# Side-chain swaps in a nanobody against a helix-turn-helix protein

A tyrosine projects from a helix in the middle of the binding site, with a second tyrosine and a lysine about a turn further along. The target is a helix-turn-helix protein from Sphingobacteriaceae, possibly one domain of it, and the binder is a nanobody. All structures and binding outcomes here were computed, and none was measured.

Target sequence: MTNATGLKIKAIAANIRNKREKKNYTQEYLAYKLSISQNAYSKIELGYTKITLERLFQIAEILEVDAVSLINSD

Starting nanobody: QVQLQESGGGLVQAGGSLRLSCAASGRTSSIADMGWFRQAPGTEREFVAAISVISGSTYYADSVKGRFTISIDKAKNTVYLQMNSLKPEDTAVYYCAAERWERIASLTRYWGQGTQVTVSS

Predicted starting complex, target first:
């Protein structure tokens, strides 16, 4: 996906990965907390799958960050 | 409410070992998992290890795998962190955490007061 929306989805996925890494969580742990497979979680961080608002808020809660910070780079 | 009390912190030389304990009291019957986080000055609190109360599955940060072991004594509602081969980089305040199911099917994370671990070179 190369349009402006697709670029935003990949940026959000990258923000999720960065926040997870800064807090030292593993993908395996995030997958556990979300009740999905590690493979499914990895696809979220690669931007290969579209993410619902519900999923975004769940991820923010687990990472203990404001969901807005996942949408924005700062 | 859930109260968490940590113990076992202290000063140790590099290569040494410490065992942290965290006893949970209060409304403990619906605790889903327990774990350990740590925070060094000037850094964000970071994940160390967690254990699922139901399944016994364990999860570790990459930086501690092979050196730290988390375990639980369900009868005492107590989680342990055995820390071996300690490095100066492990110096931090270590916090116990528990996640509990609340009345309206939401999770709440509870924190202990923290215990200082200092690893000297």
């Amino acid at each position: 996906m190369t349009n402006a929306t697709g670029l935003k989805i990949k940026a959000i996925a990258a923000n999720i990965r960065n926040k997870r890494e800064k807090k030292n969580y593993t993908q395996e742990y995030l997958a556990y907390k979300l009740s999905i497979s590690q493979n499914a979680y990895s696809k979220i961080e690669l931007g290969y799958t579209k993410i619902t608002l519900e999923r975004l808020f769940q991820i923010a809660e687990i990472l203990e960050v404001d969901a807005v910070s996942l949408i924005n780079s700062d | 409410q859930v109260q968490l009390q940590e113990s076992g912190g202290g000063l140790v030389q590099a290569g040494g070992s410490l065992r942290l304990s965290c006893a949970a009291s209060g409304r403990t019957s619906s605790i889903a998992d327990m774990g350990w986080f740590r925070q060094a000055p000037g850094t964000e609190r970071e994940f160390v290890a967690a254990i699922s109360v139901i399944s016994g599955s364990t999860y570790y940060a990459d930086s501690v795998k092979g050196r730290f072991t988390i375990s639980i004594d369900k009868a005492k509602n107590t989680v342990y962190l055995q820390m071996n081969s300690l490095k100066p980089e492990d110096t931090a305040v270590y916090y116990c955490a528990a996640e509990r199911w609340e009345r309206i099917a939401s999770l709440t994370r509870y924190w202990g007061q923290g215990t200082q671990v200092t690893v000297s070179s």

Residues are numbered sequentially along each chain, not by an antibody scheme. In the starting model, the nanobody's F47, A50 and Y59 lay against that central tyrosine, target Y29. Its framework also met the target's K23 to Y25 stretch, while its D33, E99 and R109 formed salt bridges. Each variant was made from, and compared with, the best design so far, called the reference.

## 1. D33S

The CDR1 swap D33S was predicted to diminish binding sharply. Binder D33 had formed a hydrogen bond with target Y32 and a salt bridge with target K33, whereas the serine variant could not be placed reliably. Serine is shorter and uncharged, so the loss of a partner for the lysine is a likely cause. The starting design remained the reference.

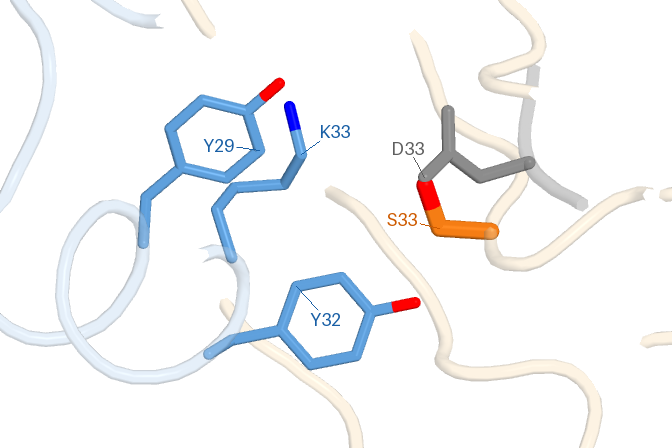
D33S beside target Y29, Y32 and K33, with the old side chain in gray, the new one in orange and target residues in blue. Throughout, dashed lines are the polar contacts of just the one model drawn; a bond that most other predictions lack is treated as absent in the text.

## 2. Y59L

With Y59L in CDR2, predicted binding was far weaker, and the swap was dropped. The tyrosine had rested against target E28, Y29 and Y32; with leucine, no dependable binding arrangement emerged. Leucine is hydrophobic but lacks the broad, flat ring and the hydroxyl, which suggests that this patch needs more than a nonpolar side chain.

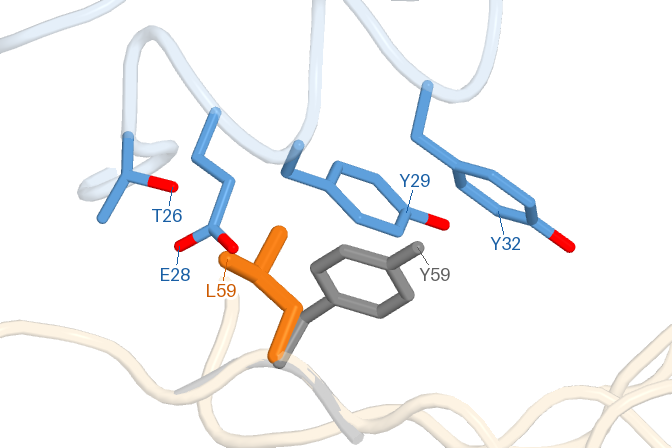
Y59L laid onto the earlier design's pose, with target T26, E28, Y29 and Y32.

## 3. S29F

Predicted affinity increased with S29F in CDR1, and this variant became the reference. Neither the serine nor the phenylalanine made lasting contact with the target, so the contacts do not explain the gain. The larger side chain may have helped the loop settle against the rest of the nanobody.

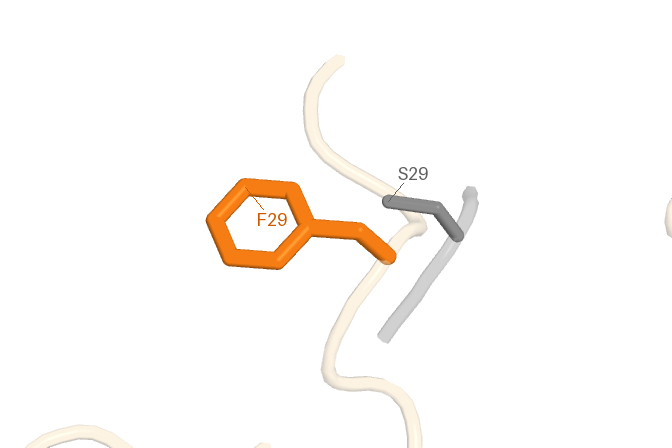
S29F, with no target residue close enough to be drawn.

## 4. A32G and I104Y

Together, A32G in CDR1 and I104Y in CDR3 were predicted to boost binding, and both were carried forward. Binder position 32 only grazed target Y32, before and after, and position 104 had no persistent contact in either form. Elsewhere, binder R109 lost its hydrogen bond to target Y25. These changes do not account for the improvement, and neither swap can be credited alone.

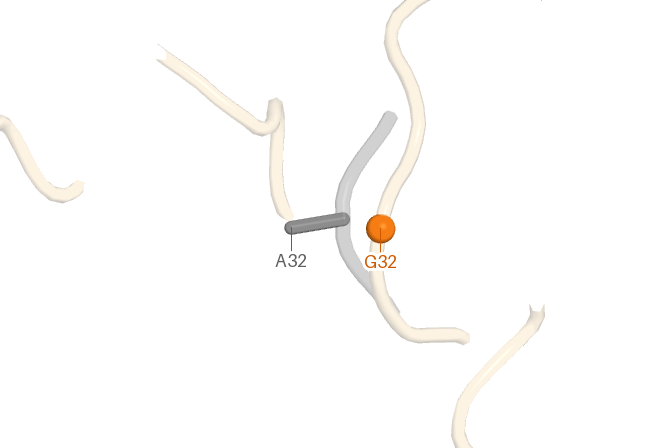
A32G, with no target residue near enough to appear.

## 5. A50N and R109T

Combining A50N in CDR2 with R109T in CDR3 greatly reduced predicted binding, so neither was kept. A50 had sat against target Y29, and R109 had formed a salt bridge with target E64. The variant's position on the target was uncertain. Asparagine might crowd the tyrosine ring, and threonine cannot supply the arginine's charge, but the pair did not separate these possibilities.

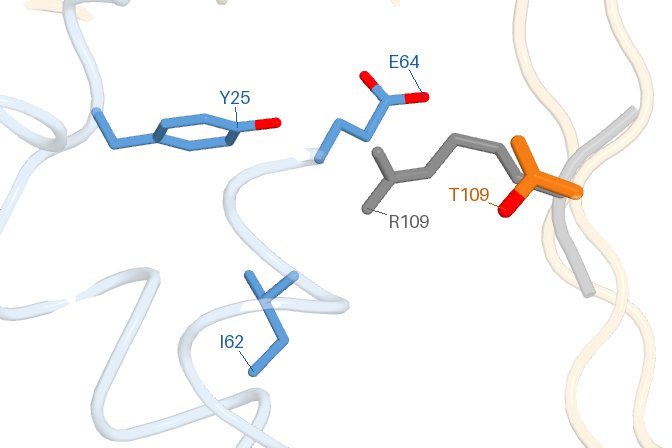
R109T superimposed on the earlier design's pose, with target Y25, I62 and E64.

## 6. Y59I and R109L

Predicted affinity decreased steeply with Y59I and R109L, and the reference stood. No reliable complex was obtained. The swaps removed both the ring covering target E28, Y29 and Y32 and the charge paired with target E64. Isoleucine may share the shortcomings of leucine at position 59, although either swap could have contributed.

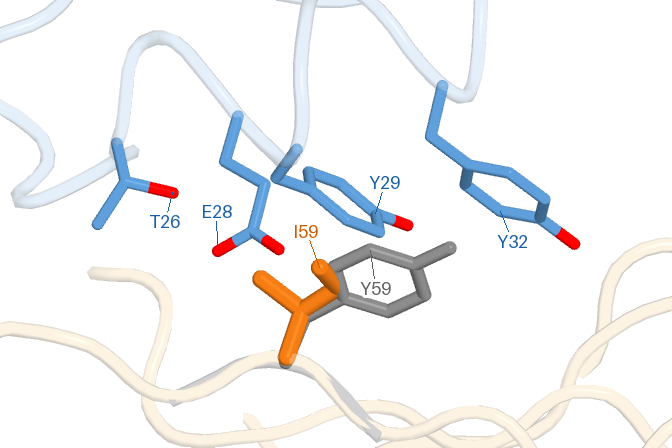
Y59I laid onto the earlier design's pose, near target T26, E28, Y29 and Y32.

## 7. E99L

E99L in CDR3 made predicted binding much weaker and was discarded. Like binder D33, E99 had formed a salt bridge with target K33, and the leucine variant found no well-defined placement. A hydrocarbon side chain cannot offset the lysine's charge. Taken with D33S, this suggested that the lysine is best met by both acids.

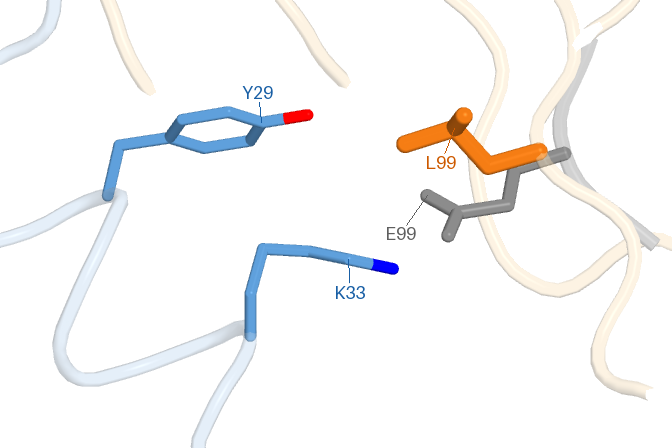
E99L next to target Y29 and K33.

## 8. I31T and S106N

Predicted binding was improved by I31T in CDR1 together with S106N in CDR3, giving a new reference. Position 31 stayed clear of steady contact, while N106 brushed target E61, which the serine had not done consistently.

The clearer changes lay elsewhere. Binder D33 gained a hydrogen bond to target Y29 and nestled against target K33, and binder W101 gained a hydrogen bond to that lysine's backbone. The swaps may have let the loops fit more closely around K33, though their separate shares are unknown.

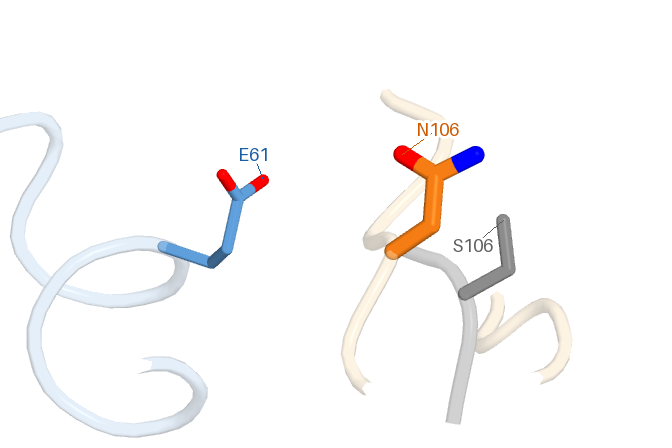
S106N with target E61.

## 9. S55G

The CDR2 swap S55G was predicted to diminish binding substantially and was not retained. Neither residue held a contact with the target. However, binder D33 and W101 lost their close fit and hydrogen bond, respectively, at target K33, and binder S52 no longer leaned on target Y32. Binder R109 regained its hydrogen bond to target Y25. The effect appeared indirect, perhaps a shift in how this particular loop sequence sat.

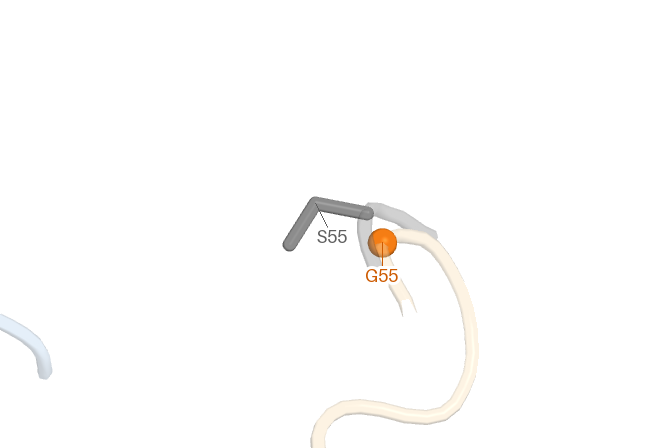
S55G, with no target residue within drawing range.

## 10. R109N

On its own, R109N caused a large decrease in predicted affinity, leaving the reference in place. By now R109 lay along target E64, formed a salt bridge with it, and hydrogen-bonded to the backbone of target E61 and I62. The asparagine variant could not be positioned with confidence. Asparagine can donate hydrogen bonds, but probably lacks the reach and positive charge that suit this acidic helix end.

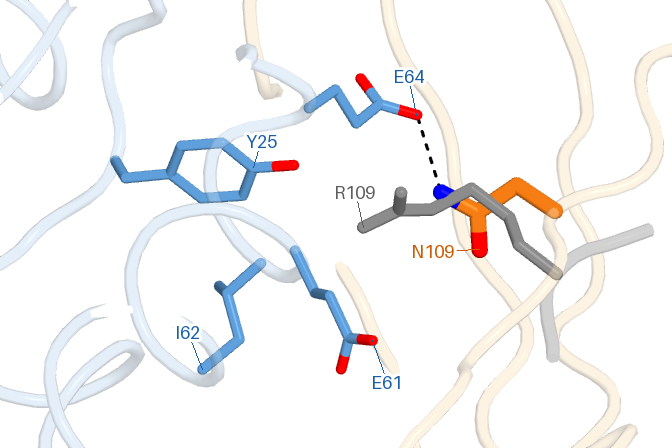
R109N with target Y25, E61, I62 and E64.

## 11. D33E and L107Q

Predicted binding was weaker with D33E and the CDR3 swap L107Q, and both were set aside. E33 preserved the hydrogen bonds to target Y29 and Y32 and the salt bridge with target K33. In contrast, Q107 did not maintain the leucine's contact with target E61 and I62.

Binder W101 also lost its contacts with target Q58, E61 and the K33 backbone, and binder R109 came close to the like-charged K33. The polar glutamine may have loosened CDR3, but the longer acid could also have displaced its neighbors.

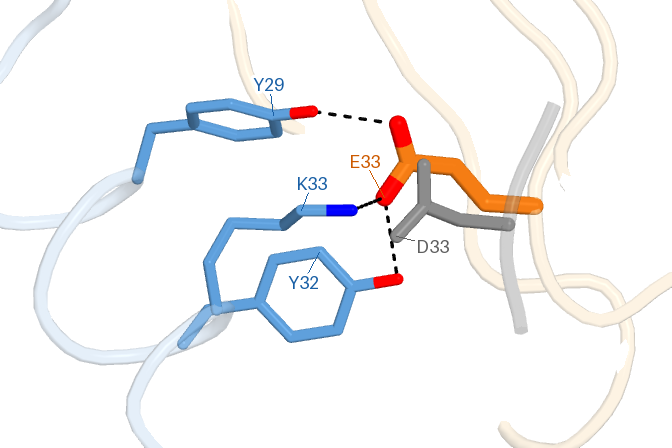
D33E among target Y29, Y32 and K33.

## 12. I54S and S55G

With I54S and S55G together in CDR2, predicted binding was essentially unchanged, and the reference was kept. Neither position engaged the target steadily, before or after. Binder E46 gained a hydrogen bond to target N24, while binder D33 lost one to target Y32. Since S55G alone had been costly, the effect of glycine apparently depended on the residue beside it; the contacts do not show why.

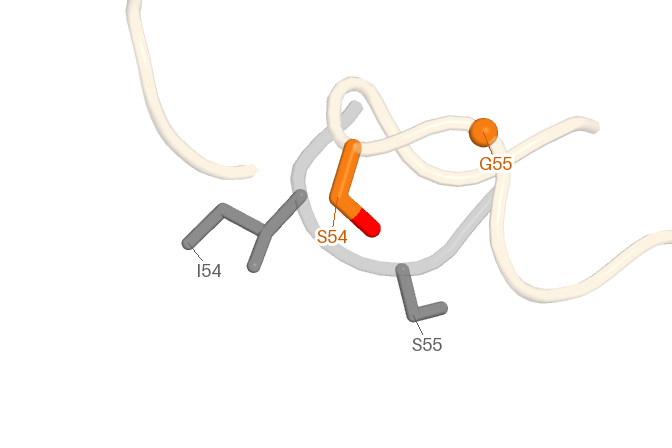
I54S and S55G, with no target residue close enough to be shown.

## 13. S52R and R109H

S52R in CDR2, paired with R109H, left predicted binding greatly reduced, and the variant was rejected. S52 had touched and hydrogen-bonded to target Y32, and R109 had engaged target E61, I62 and E64. The new complex was too uncertain to assign contacts. Arginine may be too bulky beside Y32, while histidine is shorter than arginine and mostly neutral; either could explain the drop.

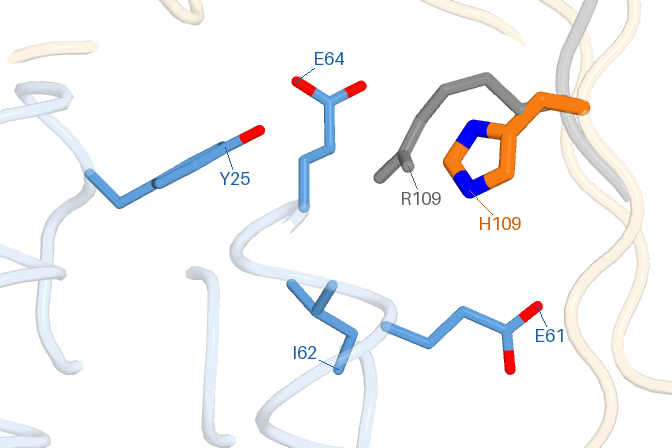
R109H near target Y25, E61, I62 and E64.

## 14. D33P and Y59N

Predicted affinity decreased markedly with D33P and Y59N, so the reference did not change. No trustworthy placement was found. Proline removed the acid that had engaged target Y29, Y32 and K33, and asparagine replaced the ring lying across target E28, Y29 and Y32. Both positions had been sensitive to single swaps, so both may have contributed.

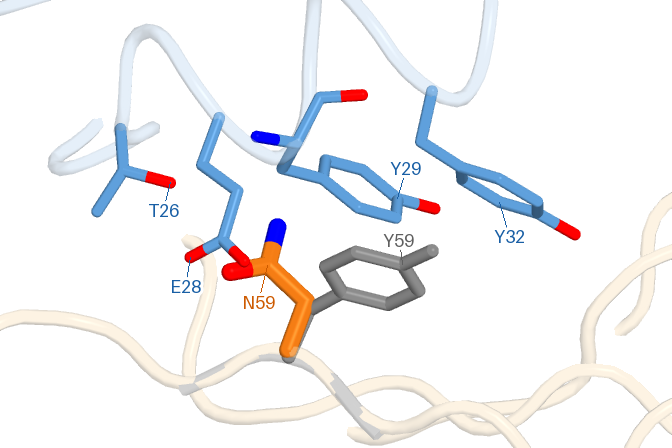
Y59N overlaid on the earlier design's pose, with target T26, E28, Y29 and Y32.

## 15. Y59T and L107F

The pair Y59T and L107F gave far weaker predicted binding and was not carried forward. T59 still touched target E28 and Y29 but no longer reached Y32. F107 kept contact with target E61 and I62, extended to K33 and added a backbone hydrogen bond to E61.

Binder E99 and R109 gained hydrogen bonds to target Y29, while binder D33 lost its own, along with its snug fit against target K33. Binder F47 also parted from target N24. The new contacts evidently did not compensate for the rearrangement, which could have come from either swap.

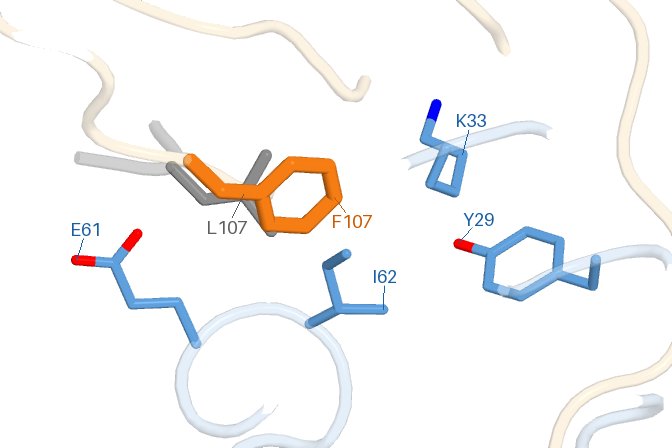
L107F with target Y29, K33, E61 and I62.

## 16. T58K

T58K in CDR2 was predicted to diminish binding, and threonine was retained. Neither side chain had a sustained target contact, yet binder D33 fitted less closely against target K33, and binder W101 drew away from target E61. The swap seemed to act indirectly, by a route the contacts did not reveal.

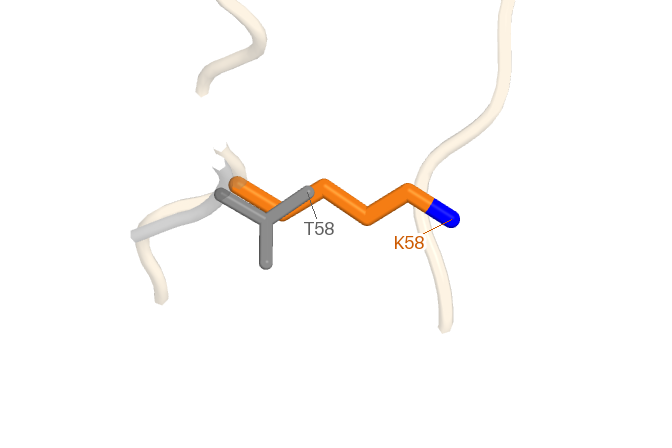
T58K, with no target residue near enough to be drawn.

## 17. D33A and A105V

Predicted binding was much reduced by D33A with A105V in CDR3, and neither swap was adopted. D33 had engaged target Y29, Y32 and K33, and A105 had lain against target F57 and Q58. The variant had no reliable docking position. Losing the acid could be sufficient, as D33S suggested, so tolerance for valine at 105 remained unknown.

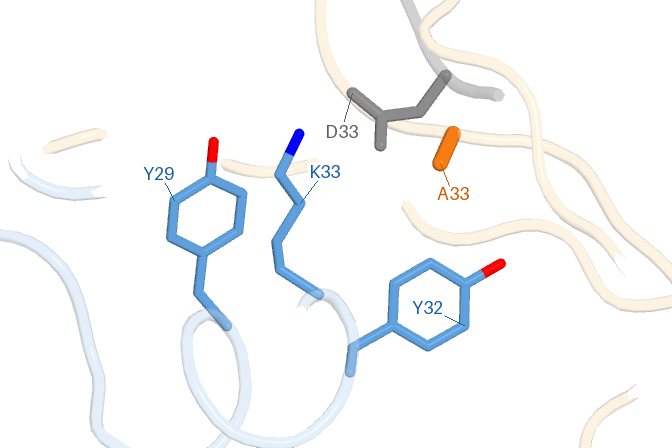
D33A beside target Y29, Y32 and K33.

## The best design and what the target wants

The best design was variant 8, which carried S29F, I31T, A32G, I104Y and S106N. Its predicted binding was far stronger than that of the starting nanobody, and its interface was modelled with confidence.

Final nanobody: QVQLQESGGGLVQAGGSLRLSCAASGRTFSTGDMGWFRQAPGTEREFVAAISVISGSTYYADSVKGRFTISIDKAKNTVYLQMNSLKPEDTAVYYCAAERWERYANLTRYWGQGTQVTVSS

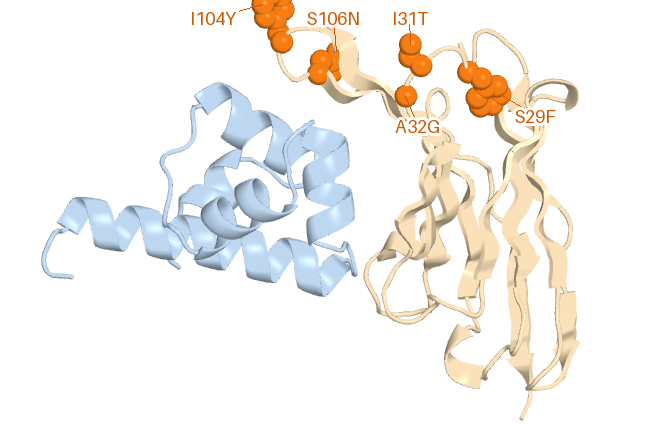
The whole final complex, with the target in pale blue, the binder in pale orange and side chains that differ from the start as orange spheres.

The predictions favored acids at binder positions 33 and 99 to meet target K33, tyrosine at 59 across target E28, Y29 and Y32, and arginine at 109 to reach target E64 and the nearby backbone. Single swaps supported each of these choices.

Less directly, they favored small residues at binder 50 and 52 beside the target's tyrosines, and W101, A105 and L107 as nonpolar cover for the helix spanning target F57 to I62. In the framework, binder F37 and F47 lay against target Y25, E44 paired with target K22 and K23, and S63 hydrogen-bonded to target N24. Neither W101 nor these framework residues were varied.

The predicted gains all came from CDR1 and CDR3 positions with little or no direct contact, although swaps at such positions in CDR2 were neutral or harmful. The predictions therefore favored adjusting the loops around the established contacts, while avoiding neutral residues at 33 or 99, smaller nonaromatic ones at 59, and any loss of length and charge at 109.